Reshaping a nanobody against a DUF3168 protein

A glutamate on a helix marked the site where a nanobody was modelled against its target, a DUF3168 domain-containing protein from Micrococcales. All structures were computed, and every effect on binding was a prediction drawn from them.

Target sequence: MIGDVELTTILCSEIGALEGRQWGGAGTYPESVVGVFYGRIESSPDRAVGVAVYDTADDARDYVRARRVQVRSRGARDDPAGADALADEHVPLLVGLSRHRGLLHVEWLSSARLGADDNGREERTDNFLITLDNEEAS

Starting nanobody: QVQLVESGGGLVQAEGSLRLSCLVSGDVSVFPEMGWYRQAPGKQREFVARITFFDRIKYADSVRGRFTISKDNSKKTLYLQMGSLQPEDTAVYYCRLQDLGEYWGQGTQVTVSS

The predicted pose of the binder on its target:
Amino acid sequence: MIGDVELTTILCSEIGALEGRQWGGAGTYPESVVGVFYGRIESSPDRAVGVAVYDTADDARDYVRARRVQVRSRGARDDPAGADALADEHVPLLVGLSRHRGLLHVEWLSSARLGADDNGREERTDNFLITLDNEEAS
Amino acid sequence: QVQLVESGGGLVQAEGSLRLSCLVSGDVSVFPEMGWYRQAPGKQREFVARITFFDRIKYADSVRGRFTISKDNSKKTLYLQMGSLQPEDTAVYYCRLQDLGEYWGQGTQVTVSS
């Protein structure tokens, strides 16, 4: 059964597997890569992606587990398309995980553009509903 | 407690083959990412190959086409099939498990003679 920490780290590793991106337990990355973070994005590198499970959305029938997951993307300084370019790669990746290895469905729900931060780095969030296998059959 | 134990290293002539294994033991059932790294004498540890939970595979350019990473989840075992070995492949090979933190094995020596 996939717990919240395991789900988050699986998604981080998949996103980190994209070209030019890096996922590692230490969370310290060179500026030349897109750094992938468990939870909050750090101040560096400029280009970054954070993954968080922020809510439980289990089905009312009690045999389907679901989680709301947010992916935050931050682009390079003064690059108005930077966050969107990152999301263009990892949103379809995540949706494509549906029906694999304990993930019944990955549904993209919404996105929000947060504008640039104080350093001119665009930020964007994408929200997903991830339905997990019920390993407790009864 | 998680432990990684590599095996399958040894001495082999150039153009030969070896298969490395890494047995994962302990209180772990989900493997978000596993991989192989190597360290030659006097050099820094370098990436060889990794495989994610969803079987996304990456190889270092120096081994692509010659090495194959695979895993058997039921046996909790990671493999590295090494073919067309060259003296430059001589190194200690380490197994790595990455979840929130990381775990390393003790390494297994691969020596390729000319």
């Amino acid at each position: 059964m996939i717990g919240d920490v395991e789900l988050t780290t699986i998604l981080c590793s998949e996103i980190g597997a994209l070209e030019g991106r890096q996922w590692g337990g230490a969370g310290t990355y060179p500026e030349s890569v897109v750094g992938v973070f468990y939870g909050r994005i750090e101040s560096s590198p400029d280009r970054a992606v954070g993954v968080a499970v922020y809510d439980t959305a289990d089905d009312a029938r009690d045999y389907v587990r679901a989680r709301r997951v947010q992916v935050r993307s931050r682009g390079a300084r003064d690059d108005p398309a930077g966050a969107d370019a990152l999301a263009d790669e990892h949103v379809p990746l995540l949706v494509g995980l549906s029906r694999h290895r304990g993930l019944l469905h990955v549904e993209w729900l919404s996105s929000a553009r947060l504008g640039a931060d104080d350093n001119g780095r665009e930020e964007r969030t994408d929200n997903f509903l991830i339905t997990l296998d019920n390993e407790e059959a009864s | 407690q998680v432990q990684l134990v590599e095996s399958g290293g040894g001495l082999v002539q150039a153009e030969g083959s070896l298969r490395l294994s890494c047995l994962v033991s302990g209180d772990v059932s989900v493997f978000p990412e596993m991989g192989w790294y190597r360290q030659a004498p006097g050099k820094q540890r370098e990436f060889v190959a990794r495989i994610t939970f969803f079987d996304r595979i990456k190889y270092a350019d120096s081994v692509r086409g010659r090495f194959t990473i695979s895993k058997d989840n039921s046996k909790k075992t990671l493999y590295l099939q090494m073919g067309s070995l060259q003296p430059e492949d001589t190194a200690v090979y380490y197994c790595r498990l990455q979840d929130l933190g990381e775990y390393w094995g003790q390494g297994t020596q691969v020596t390729v003679s000319s």

Residues were numbered sequentially along each chain, without an antibody numbering scheme. The glutamate, target Glu14, lay against the nanobody's CDR2 loop. Each mutant was made from the baseline, the best design so far, and compared with it.

The first mutant was Phe53Tyr/Leu100Asn. Phe53 in CDR2 packed on target Ile10 and Arg101, hydrogen-bonding to the latter through its backbone, while Leu100 in CDR3 touched target Tyr38. The variant was predicted to bind about as well, so the baseline stayed. These contacts survived, and Tyr53 added a hydrogen bond to the Arg101 backbone without evident net benefit.

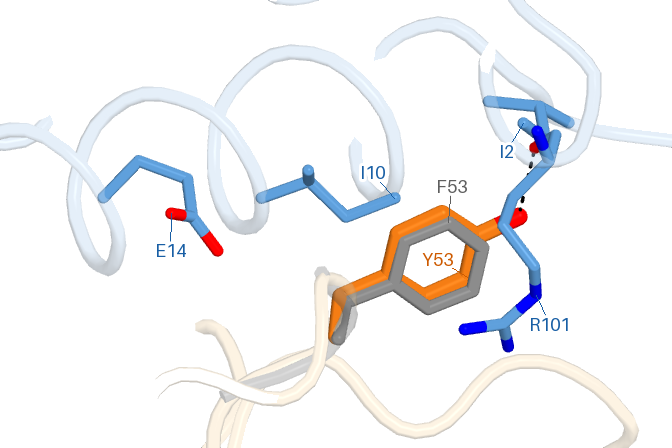
Phe53Tyr beside target Ile10 and Arg101, with the old side chain gray, the new one orange and target residues blue. Each close-up shows one of several predicted models, with close polar atoms joined by dashes; some don't hold up in repeat predictions, and the text doesn't count them.

Phe53Val/Leu100Pro altered the same contacts with target Ile10, Arg101 and Tyr38. It was a far weaker predicted binder than the baseline and could not be placed reliably. Valine lacks the ring's reach and proline constrains a loop, so either could have been responsible.

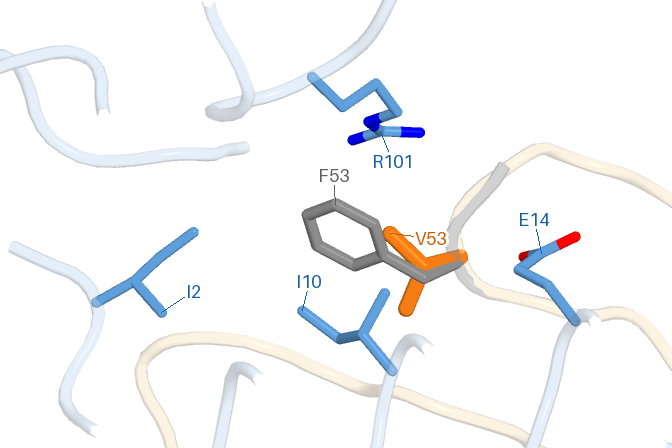
Phe53Val near target Ile10 and Arg101.

Phe54Thr/Asp55Glu came next in CDR2. Phe54 nestled among target Ile10, Glu14, Leu97, His100, Arg101 and Leu103, whereas Asp55 only grazed Arg101. Modelled binding dropped sharply, and no dependable arrangement emerged. A small threonine probably left that largely nonpolar hollow unfilled, although the replacements were not separated.

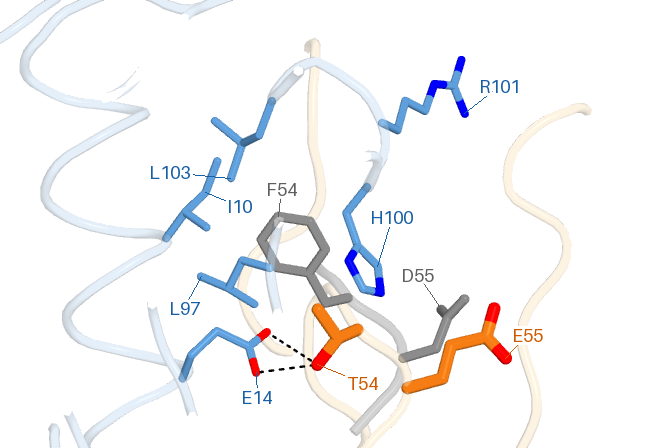
Phe54Thr/Asp55Glu with target Leu97, His100, Arg101 and Leu103.

Phe54Asn changed only the residue occupying that hollow. The predicted complex weakened greatly, and its geometry became uncertain. This isolated position 54 and suggested that a small polar amide could not substitute for a broad hydrophobic ring.

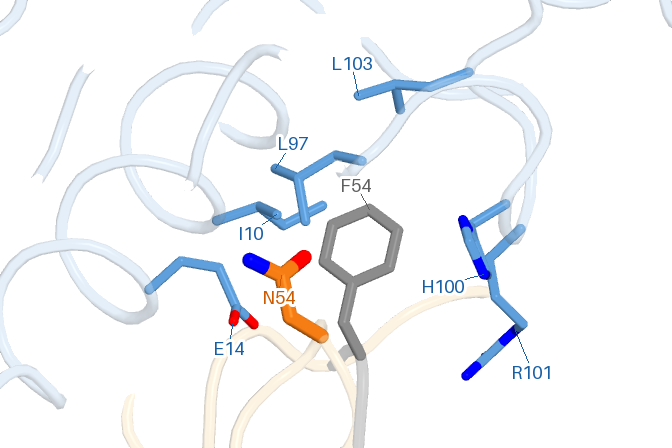
Phe54Asn laid onto the earlier design's pose, among target Ile10, Leu97 and Leu103.

Thr52Ser/Phe54Val replaced the same ring along with a CDR2 threonine that hydrogen-bonded to target Glu14. Binding was expected to fall far below the baseline, with no trustworthy pose. Serine retained a hydroxyl and valine was hydrophobic, so lost bulk seemed a plausible cause.

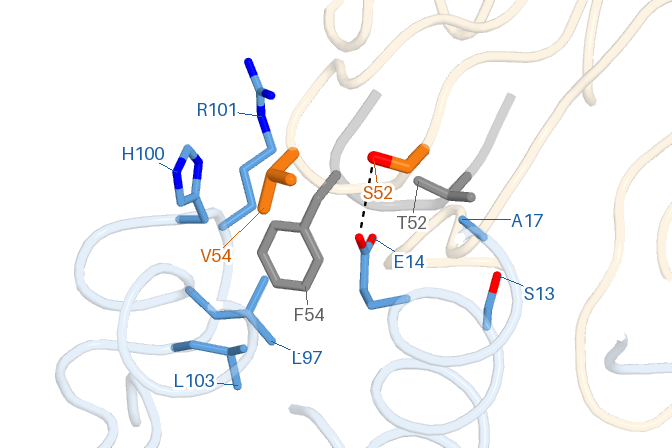
Thr52Ser/Phe54Val near target Glu14, Leu97 and Leu103.

Arg56Val replaced a CDR2 residue that packed against target Glu14 and formed a salt bridge with it. The variant was predicted to bind worse. Its placement was unresolved, but a short, neutral valine could not have kept the charge pairing, which likely explained the loss.

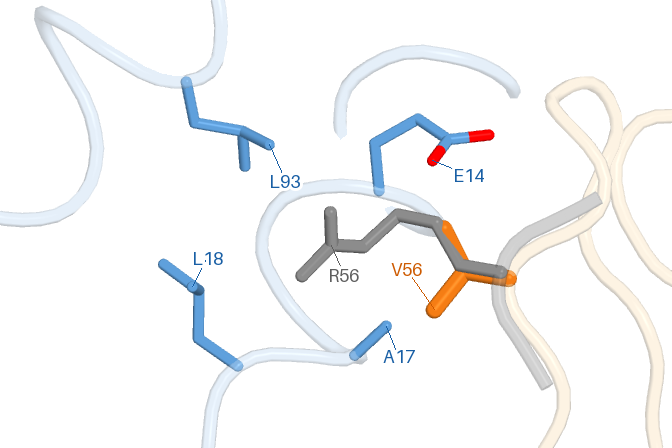
Arg56Val beside target Glu14 and Ala17.

Arg50Phe/Arg56Tyr exchanged CDR2 arginines for aromatics, at the contact with target Ala17 and the salt bridge to Glu14 respectively. This was a much weaker binder in the prediction, with no settled orientation. The result again fitted a need for positive charge at 56, though Phe50 might have contributed.

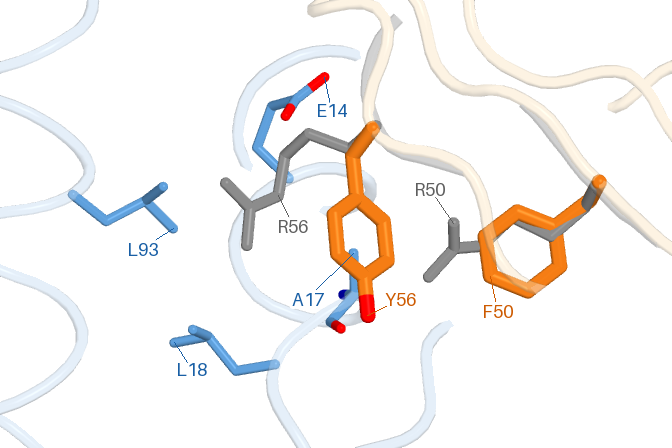
Arg50Phe/Arg56Tyr laid onto the earlier design's pose, near target Glu14 and Ala17.

Gln98Asn shortened a CDR3 side chain that rested on target Trp23 and Gly24 and hydrogen-bonded to the Gly25 backbone. Computed binding declined, and the model offered no reliable contacts. The shorter, still polar side chain may have packed less well against this target loop.

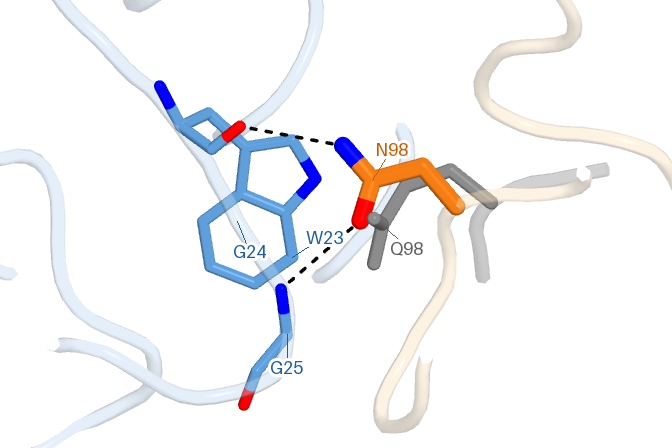
Gln98Asn by target Trp23, Gly24 and Gly25.

Phe53Leu replaced just the ring lying against target Ile10 and Arg101. The modelled complex weakened, and the nanobody's position was unclear. Since tyrosine had been tolerated, a flat aromatic face seemed to matter more than hydrophobicity alone.

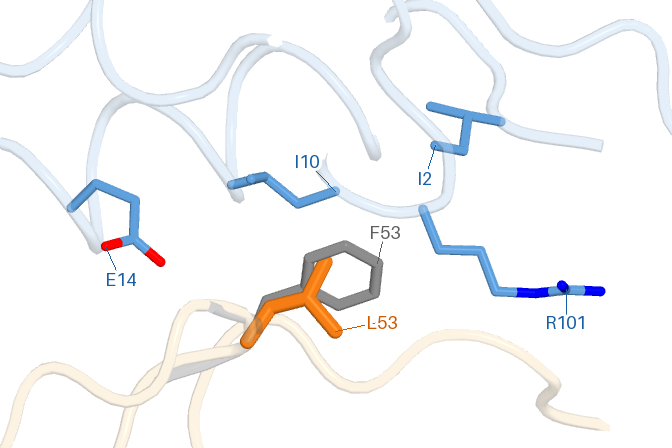
Phe53Leu near target Ile10 and Arg101.

Pro32Phe/Phe54His changed a CDR1 proline that packed on target Thr9 and Ile10, together with the ring in the hollow. Binding was expected to decrease steeply, and no convincing pose was found. Histidine may have been too small and polar, or phenylalanine too bulky for the proline's place.

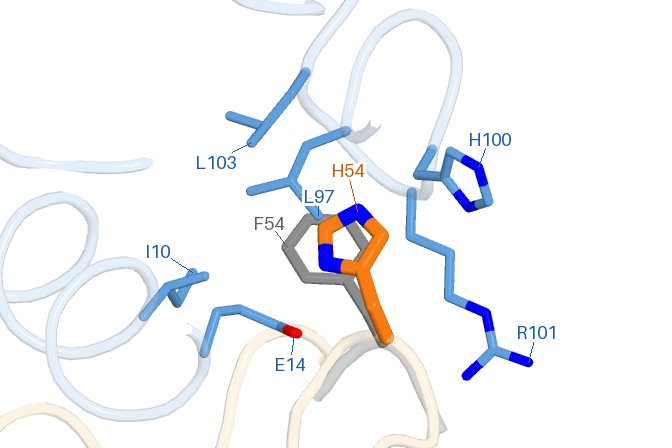
Phe54His among target Ile10, Leu97 and Leu103.

Phe31Leu/Phe53Tyr paired a CDR1 position lacking steady target contact with the ring on target Ile10 and Arg101. The variant was predicted to bind better and became the baseline. Leu31 also made no steady contact, while Tyr53 again hydrogen-bonded to the Arg101 backbone. Nanobody Ser29 gained a hydrogen bond to target Glu6, but Pro32 lost its packing and Phe54 its backbone bond to Glu14. CDR1 may have shifted favorably, though neither replacement could be credited alone.

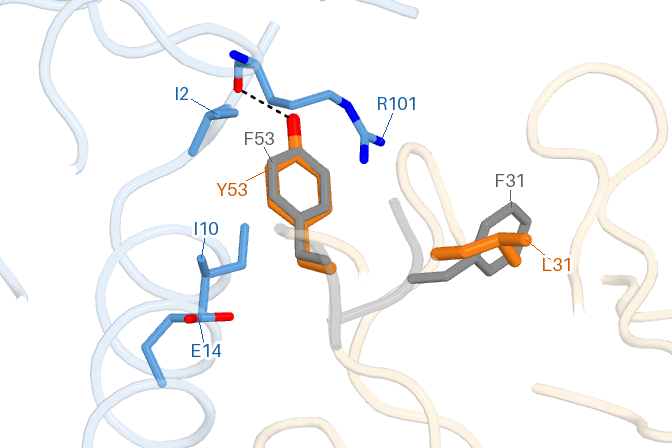
Phe31Leu/Phe53Tyr with target Ile10, Glu14 and Arg101.

Tyr53Asp put an acid in place of that tyrosine, which packed on target Ile10 and Arg101. It was a far weaker predicted binder than the new baseline and had no credible placement. Any attraction to the arginine apparently failed to compensate for the missing ring.

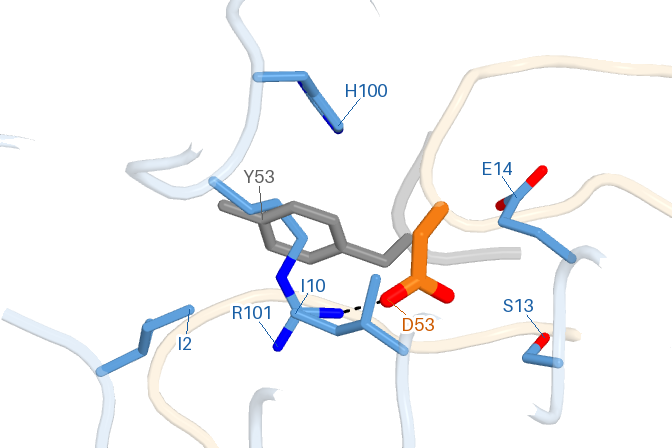
Tyr53Asp near target Ile10, Glu14 and Arg101.

Tyr53Phe/Gln98Ile removed the side chains' ability to hydrogen-bond to the target backbone at Arg101 and Gly25. Modelled binding held steady, and the baseline was retained. Phe53 kept the packing and reached target Ala137, Ile98 still lay on Trp23 and Gly24, and nanobody Asn73 met target Ser138. Packing apparently could make up for the lost bonds.

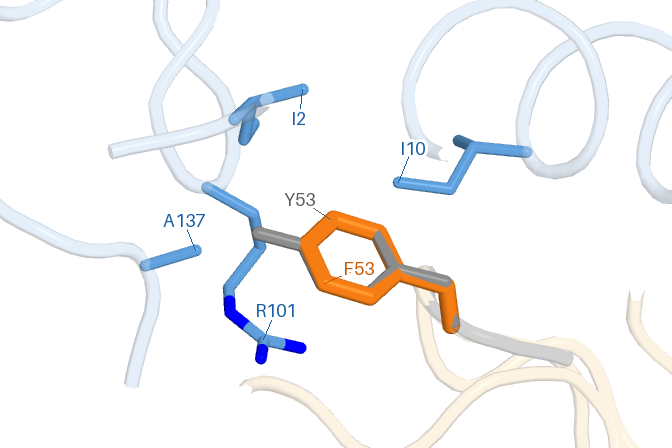
Tyr53Phe beside target Ile10, Arg101 and Ala137.

Asp55Tyr/Asp99Thr replaced two acids. In this baseline Asp55 formed a salt bridge with target Arg101, while Asp99 in CDR3 brushed target Thr9 and Trp23. The predicted complex strengthened, and both replacements were carried forward. Tyr55 had no steady contact and Thr99 remained marginal. Elsewhere, nanobody Pro32 regained Thr9 and Ile10, and Arg50 regained Ala17. Tyr53 lost a backbone bond to Arg101, but framework Lys71 no longer sat near that like charge. The gain may therefore have come indirectly, from a better-seated nanobody.

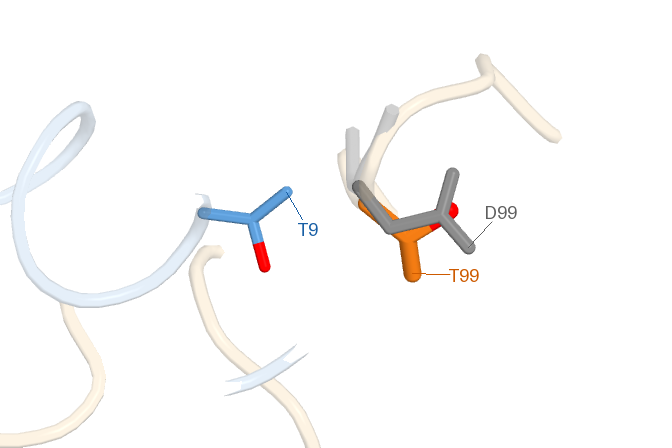
Asp99Thr near target Thr9.

Tyr55Trp enlarged the CDR2 residue that now had no steady partner. Binding was expected to increase, and this mutant became the baseline. Trp55 lightly touched target His100 and Leu103, and neighboring Phe54 gained packing on target Leu104. The larger ring perhaps helped settle Phe54 into its hollow.

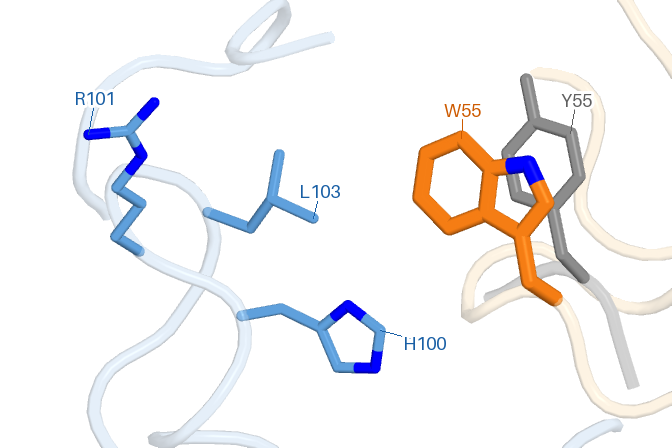
Tyr55Trp beside target His100, Arg101 and Leu103.

Arg50Phe alone changed the residue resting on target Ala17. The variant was predicted to bind about as well and was not adopted. Phe50 kept that contact, Arg56 traded target Leu93 for Ala17, and Gln98 bonded to the target Gly24 backbone, while the Ser29 bond to Glu6 and a Tyr53 backbone bond to Glu14 disappeared. Position 50 seemed not to need a charge, which pointed to Arg56Tyr in the earlier pair, albeit on a different baseline.

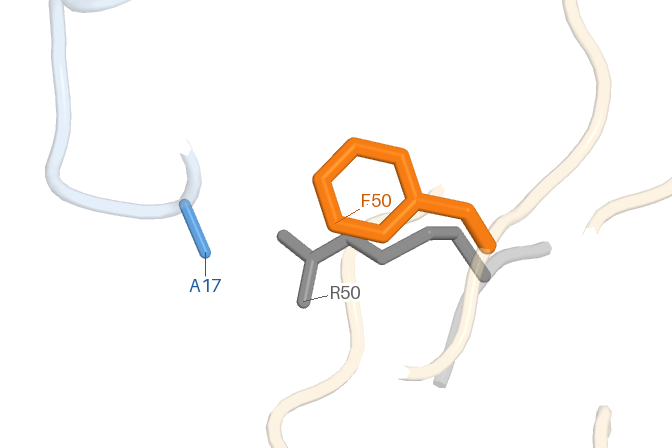
Arg50Phe against target Ala17.

Pro32Thr/Thr52Leu altered the proline on target Thr9 and Ile10 and the threonine that packed against and hydrogen-bonded to Glu14. It was a much weaker predicted binder, with no reliable pose. Leucine could not supply that bond, and losing proline may have loosened CDR1, but their effects could not be distinguished.

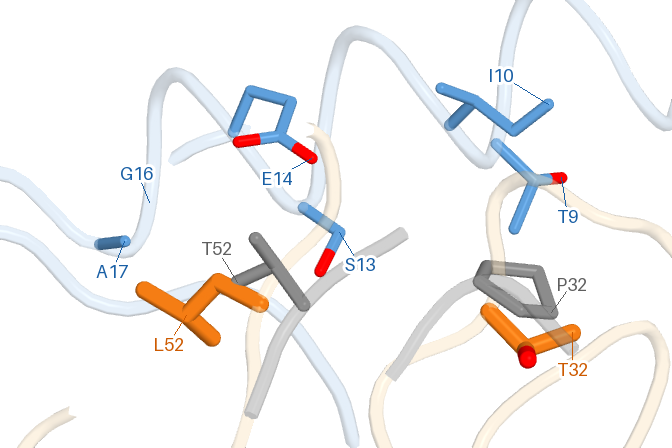
Pro32Thr/Thr52Leu laid onto the earlier design's pose, near target Thr9, Ile10 and Glu14.

The best design was thus the Tyr55Trp mutant, carrying Phe31Leu/Phe53Tyr/Asp55Trp/Asp99Thr relative to the start. It was predicted to bind far better than the starting nanobody, with moderate confidence in its interface.

Final nanobody: QVQLVESGGGLVQAEGSLRLSCLVSGDVSVLPEMGWYRQAPGKQREFVARITYFWRIKYADSVRGRFTISKDNSKKTLYLQMGSLQPEDTAVYYCRLQTLGEYWGQGTQVTVSS

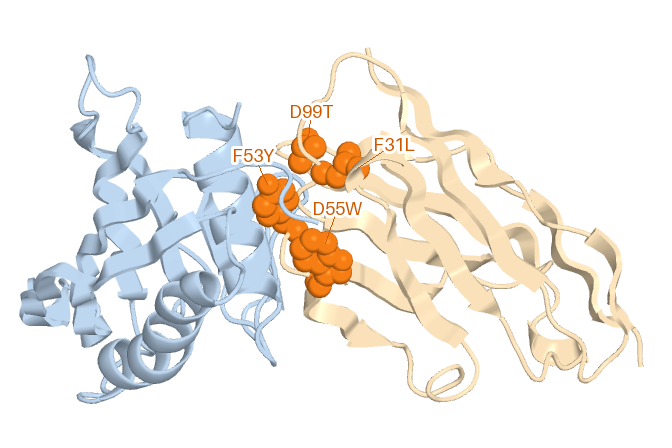
The final complex, with the target pale blue, the nanobody pale orange and side chains differing from the start as orange spheres.

For this target, the predictions favored an interface built around CDR2: Phe54 in the hollow lined by target Ile10, Leu97, His100, Leu103 and Leu104, an aromatic at 53 against Ile10, and Arg56 paired with Glu14. Tryptophan was preferred to tyrosine at 55, whereas position 50 accepted arginine or phenylalanine. At 98, glutamine or, in a paired mutant, isoleucine suited the target loop around Gly24. Keeping Pro32 and the hydrogen-bonding Thr52 looked prudent, though neither was changed alone. The predictions disfavored smaller or more polar residues at 54, nonaromatic ones at 53, asparagine at 98 and loss of the positive charge at 56.